# A nanobody against a Nocardia TetR family regulator

The target is a TetR family transcriptional regulator from Nocardia, possibly a single domain of it: MTGTETLSTELTAAERRAALRRLVVIFGLMNKMIELSAAGAPRQLAEHAAAARDLVGELVTDIARLP

The starting nanobody, numbered sequentially along its chain: EVQLVESGGGLVQAGDSLRLSCTASGRTSSIKSVAWFRQAPGKEREFVSVILWRLGSPDYADSVRGRFSISADSAKNTVYLQMNSLKPEDTAVYYCAVSPRYLFLKPFRPESYDHWGQGTQVTVSS

Modelled complex:
């Protein structure tokens, strides 16, 4: 890189790819919530839902801070 | 508050492997993201790898992808960096860093991390 790297709030291509991978994590948590609901495991269900909510909340916050 | 101690660094030859450890103590229940950064003399800190503490989902800088592997043992409050096929270019001080956030969009940036270890030196000779 000849000094063209981003120094601002804009996302690099690698950062955009990382965000997509984290969306896959959210999807996985939701699938697990379906399994836990069917299994009658309410504490584990709540833990997975809280993690998914936190991931989504951070995404919303980060998107809201984009220029 | 949170304290991080890196270990496992050393002097090795090109092609060798090393495993770094980062052990967290203090208020570790708030940790959500753990990353490794490295800094060679005269250079800025460079992202190496990141993992979501309890959720997994490892990610890597392109320069180490396929050679390095990050993992976590939350029961031991420890994160590992397995470094295989080491090259002289991997010579640096390696730091672990943690954040109480999942860092959805900016996990590769040093300023996203709140607490840092002291570093462990890795030297790879040819």
């Amino acid at each position: 890189m000849t000094g063209t790297e981003t120094l601002s709030t804009e996302l690099t291509a690698a950062e955009r790819r990382a965000a997509l991978r984290r969306l896959v994590v959210i999807f996985g948590l939701m699938n697990k919530m379906i399994e836990l609901s069917a299994a009658g495991a309410p504490r584990q269900l709540a833990e997975h839902a809280a993690a998914a909510r936190d991931l989504v909340g951070e995404l919303v916050t980060d998107i809201a801070r984009l220029p | 508050e949170v304290q991080l101690v890196e270990s496992g660094g050393g002097l090795v030859q090109a092609g060798d492997s090393l495993r770094l450890s980062c052990t967290a103590s203090g208020r570790t229940s708030s940790i959500k993201s753990v990353a490794w950064f490295r800094q060679a003399p005269g250079k800025e800190r460079e992202f190496v790898s990141v993992i979501l503490w309890r959720l997994g989902s490892p990610d890597y800088a392109d320069s180490v992808r396929g050679r390095f592997s990050i993992s976590a043992d939350s029961a031991k409050n420890t994160v590992y960096l397995q470094m295989n096929s080491l090259k002289p270019e991997d010579t640096a001080v390696y730091y672990c860093a943690v954040s109480p956030r999942y860092l959805f969009l900016k996990p590769f940036r040093p300023e996203s991390y709140d607490h840092w270890g002291q570093g462990t030196q890795v030297t790879v000779s040819s």

All structures and outcomes here are computed predictions, not laboratory results.

## CDR2 and CDR3 against the target's helices

The L55K+Y102N variant is predicted to lose affinity. In the starting design, binder L55 rests on the target's own L55, and binder Y102 lies against target D54, L55 and E58. The variant cannot be placed reliably on the target. A charged lysine may suit a leucine contact poorly, but the pair does not separate the two effects.

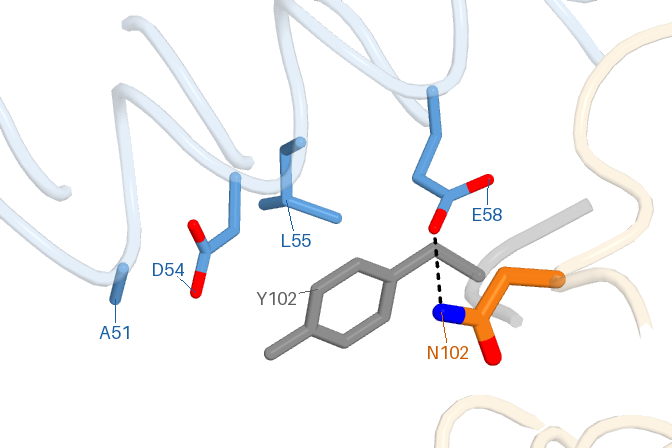
Y102N beside target D54, L55 and E58, with the old side chain gray, the new one orange and target residues blue. Throughout, dashed lines are the polar contacts of just the one model drawn; the text goes by what most predictions agree on, which may be fewer bonds.

With L52Q+R101N, the binder is expected to bind more loosely. Binder L52 originally packs against target R22, and R101 forms a salt bridge with target D62. Both become neutral amides, and no dependable binding mode emerges to show which change matters.

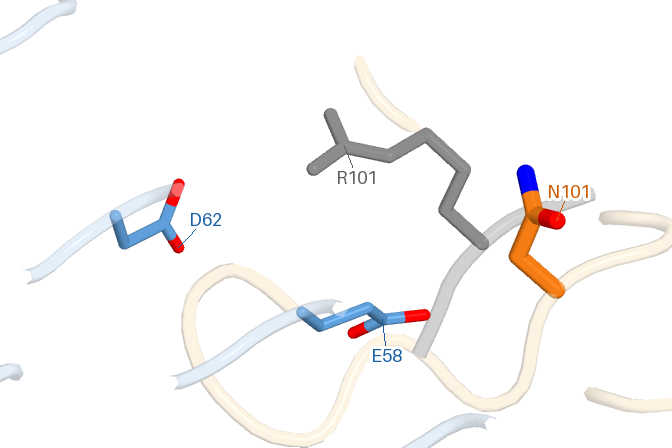
R101N near target E58 and D62.

The complex bearing Y102W+R109M is likely looser than with the starting design. Binder R109 pairs with target E15 and hydrogen-bonds to the backbone of target S8 and E10. Methionine's side chain can do neither, while tryptophan adds bulk at 102. The binder's position becomes uncertain.

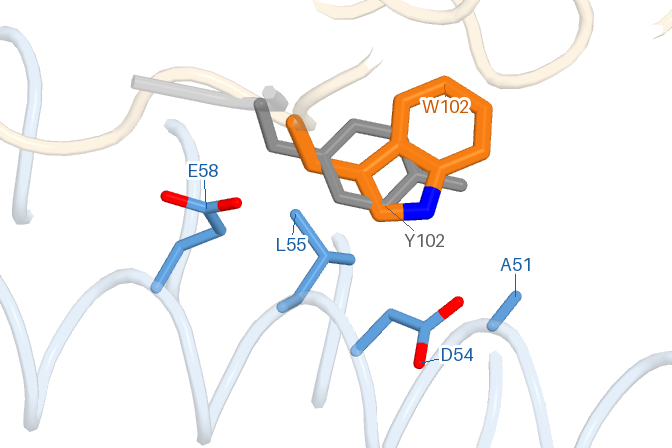
Y102W beside target D54, L55 and E58.

For L52Q+F104W+F108Y, the predicted verdict is an impaired binder. Binder F104 sits among target A19, R22, L23, I26, L55 and L59, while F108 covers target A14, E15 and A18. Enlarging both rings could crowd these surfaces, but L52Q is also present and no reliable structure results.

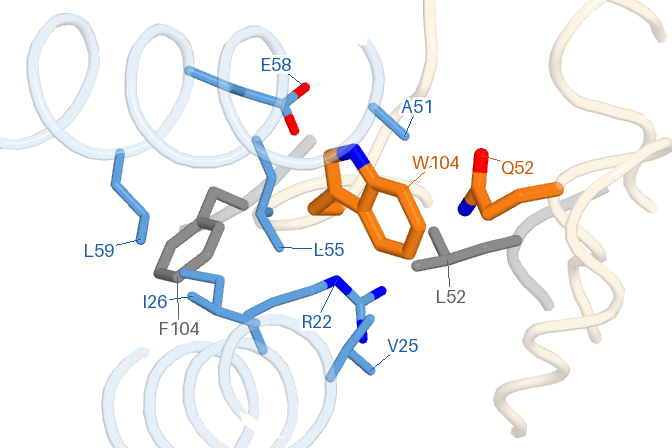
F104W and L52Q among target R22, V25, I26, L55 and L59.

## The surfaces around target E58 and R21

Y102N alone leaves predicted binding about steady. Asparagine gives up the ring's contact with target D54, but stays against target L55 and E58 and adds hydrogen bonds to E58 and R22. The ring appears dispensable, which points to L55K as the likelier problem in the earlier pair. The starting design remains the best design so far.

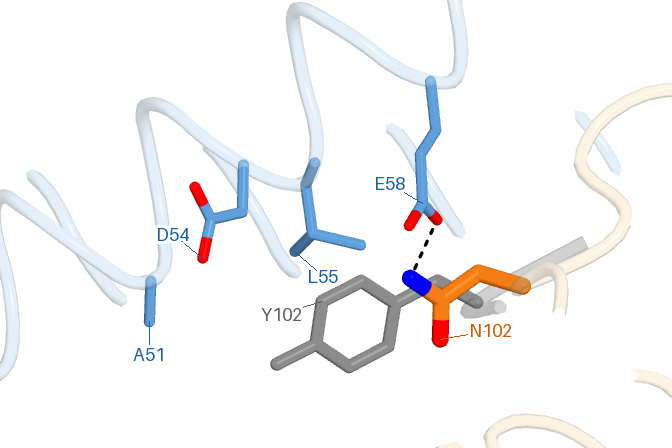
Y102N beside target D54, L55 and E58.

The Y102F variant is predicted to keep about the same affinity and is not carried forward. Phenylalanine covers target D54, L55 and E58 as tyrosine does and retains the backbone hydrogen bond to E58, so the hydroxyl seems to contribute little.

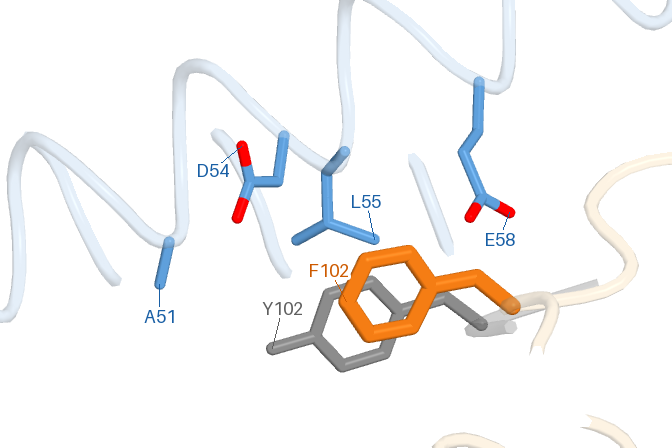
Y102F against target D54, L55 and E58.

With D59W, the binder is expected to bind much as before. CDR2 trades a salt bridge with target R21 for tryptophan packing across target R17, A18 and R21. The broader contact may just offset the lost charge pair, and D59 stays.

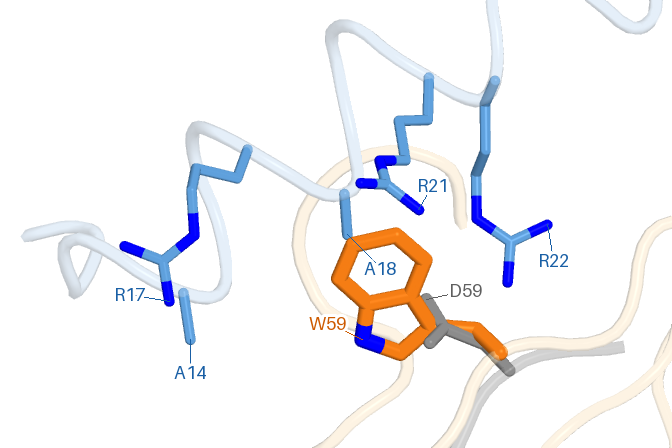
D59W near target R17, A18 and R21.

## CDR3 along the helical face

The complex bearing Y102W+F108R is likely looser than with the best design so far. Arginine puts a charge where binder F108 covers target A14, E15 and A18, and no trustworthy arrangement is found. Both variants containing Y102W fare poorly, though neither tests it alone.

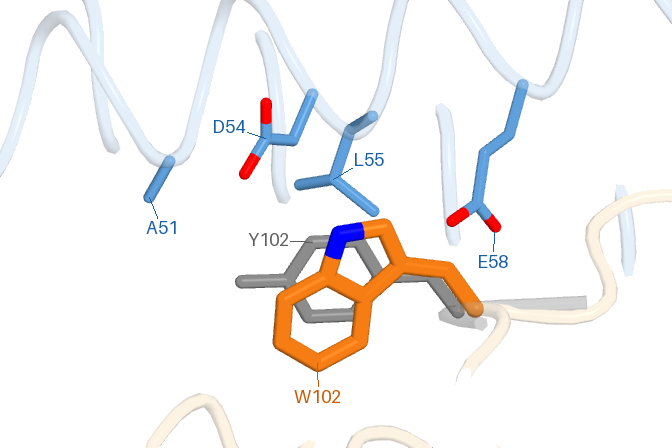
Y102W beside target D54, L55 and E58.

L52V+F104I+R109Y yields an impaired binder in the prediction. It shortens the side chain touching target R22, puts a branched residue into the hydrophobic patch around target I26, and removes the charge that pairs with target E15. With the docking unresolved, any of these could be responsible.

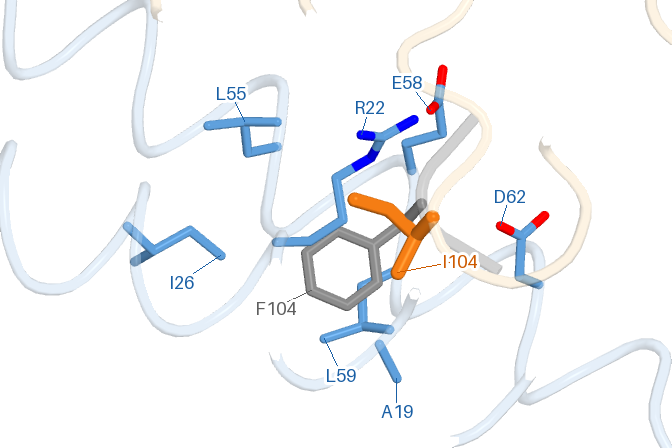
F104I among target R22, I26, L55 and L59.

With R101I, predicted binding deteriorates, and the complex is no longer modelled with confidence. Isoleucine cannot form arginine's salt bridge with target D62. Its nonpolar, beta-branched side chain may also suit this acidic surface or the loop's shape poorly, so lost charge need not be the explanation.

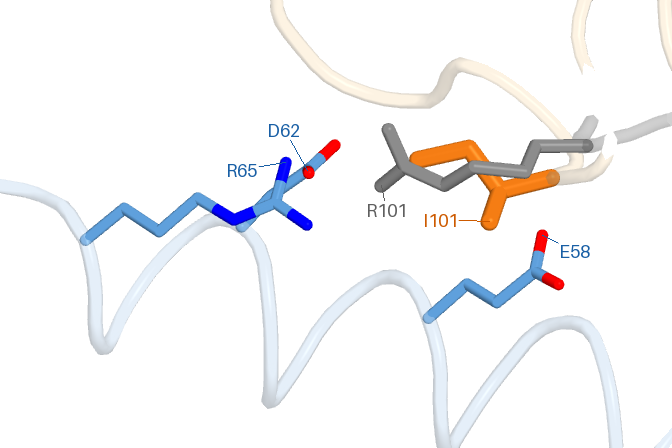
R101I near target E58, D62 and R65.

The P100R+F104M variant is predicted to gain a great deal of affinity and becomes the best design so far. Binder P100 has no stable target contact, and arginine only grazes target E58. Compared with F104, M104 leaves target A19, L23 and I26, keeps R22, L55 and L59, and adds E58 and a backbone hydrogen bond to D62. Binder L105 also reaches target L66. Flexible methionine may seat the loop better, or removing proline may relax its backbone; neither substitution is tested alone.

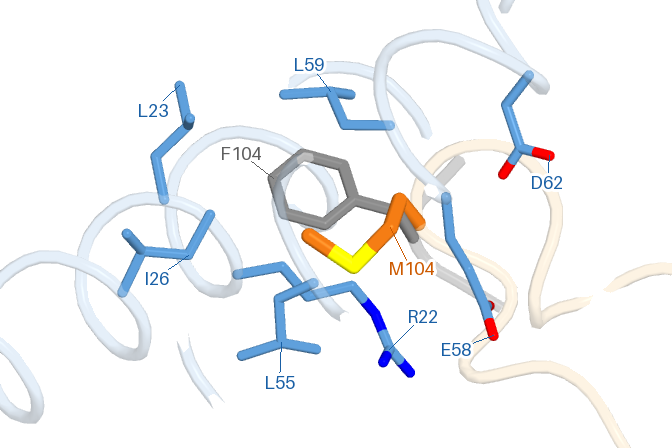
F104M among target R22, I26, L55, E58, L59 and D62.

With Y102F+P107L added, the binder is expected to bind more loosely, so both are dropped. Position 102 loses its backbone hydrogen bonds to target R22 and E58, and position 107 shifts from target R22 to A18. CDR2 picks up some packing, but binder K32 loses its salt bridge with target E58. Since Y102F is neutral in the starting design, the loss of a loop-shaping proline is the likelier cause.

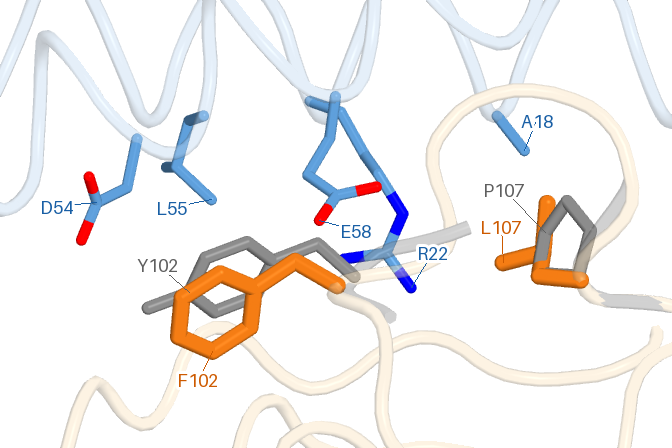
Y102F and P107L near target A18, R22, D54, L55 and E58.

The complex bearing R101Q+Y102N+F108L is likely tighter, and all three substitutions are carried forward. Binder Q101 only brushes target E58 and D62, giving up the salt bridge but also a like-charge approach to target R65. N102 hydrogen-bonds to target D54 and E58, while L108 keeps target A14 and E15 but leaves A18. Binder S57 now meets target V25. Neutral polar groups may suit the mixed charges near 101 and 102, though no single substitution can take the credit. The salt bridge at 101 is evidently dispensable in this setting.

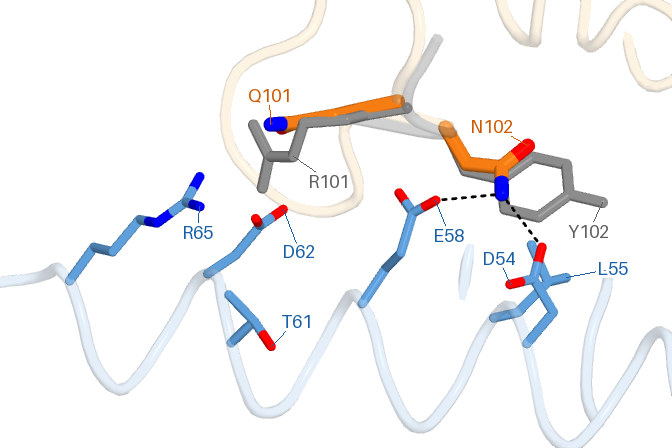
R101Q and Y102N near target D54, L55, E58, D62 and R65.

## The surface around target L55

For L55G, the predicted verdict is a severely impaired binder. In the best design so far, binder L55 lies against target L29 and L55, and glycine keeps no lasting contact. Together with the earlier L55K pair, this suggests that the position needs a substantial nonpolar side chain.

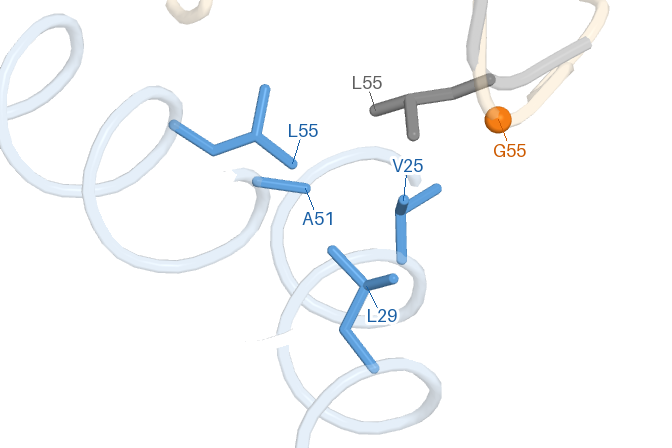
L55G near target V25, L29, A51 and L55.

With N102R, predicted binding deteriorates sharply, and N102 is retained. Asparagine's hydrogen bonds to target R22, D54 and E58 give way to a complex with no dependable structure. Arginine might seem a match for the acidic residues, but it may be too long or bring its charge too near target R22. A size limit would also fit the tolerance of tyrosine and phenylalanine and the poor showing of the tryptophan variants.

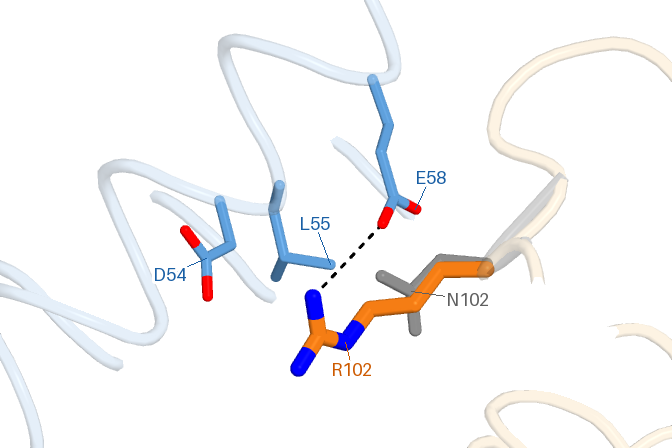
N102R beside target D54, L55 and E58.

## CDR3 and the target's N-terminal loop

The K106G variant is predicted to gain affinity and is kept. Lysine packs against target L11, whereas glycine makes only glancing contact with target L7 and D62. The new contacts come from binder R109, which settles against target L7 and hydrogen-bonds to the backbone of target T6 and T9. Removing the side chain probably lets the two loops approach more closely.

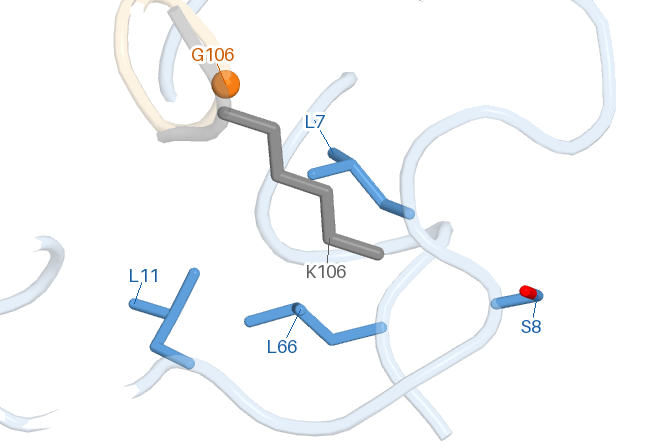
K106G near target L7, S8, L11 and L66.

## The interface as a whole

The best design overall carries P100R+R101Q+Y102N+F104M+K106G+F108L and is predicted to bind far better than the start, with a confidently modelled interface: EVQLVESGGGLVQAGDSLRLSCTASGRTSSIKSVAWFRQAPGKEREFVSVILWRLGSPDYADSVRGRFSISADSAKNTVYLQMNSLKPEDTAVYYCAVSRQNLMLGPLRPESYDHWGQGTQVTVSS

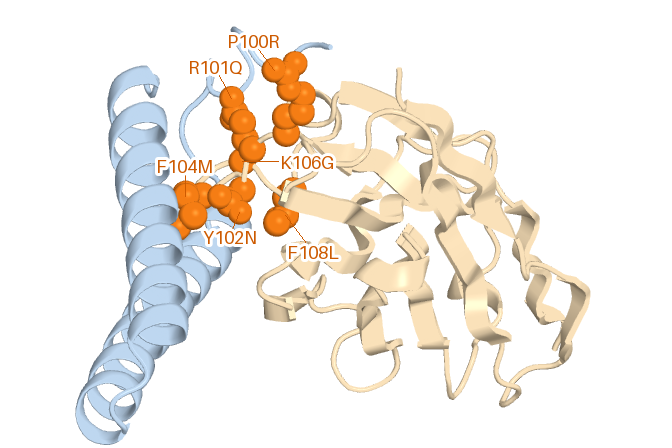
The final complex, with the target pale blue, the binder pale orange and side chains that differ from the start as orange spheres.

The predictions favor a hydrophobic center. Binder L55 covers target L29 and L55, M104 fits among target R22, I26, L55 and L59, and L105 contacts target L7, L11, L59, I63 and L66. Of these, only L55 is tested by a lone substitution; methionine at 104 is favored in company with R100.

Around that center, the predictions favor neutral polar Q101 and N102 near target E58 and D62, with L108 against target A14 and E15, a trio that helps as a group. Backbone hydrogen bonds from binder residues 102 to 105 hold target R22, E58 and D62. Glycine is preferred to lysine at 106, apparently letting R109 engage the target's N-terminal loop while pairing with target E15. Binder position 59 accepts either aspartate or tryptophan.

The clearest changes to avoid are glycine at binder position 55, isoleucine at 101 and arginine at 102. Lysine at 55, tryptophan at 102, and replacing L52, P107 or R109 also look unfavorable, though that evidence comes only from combined substitutions.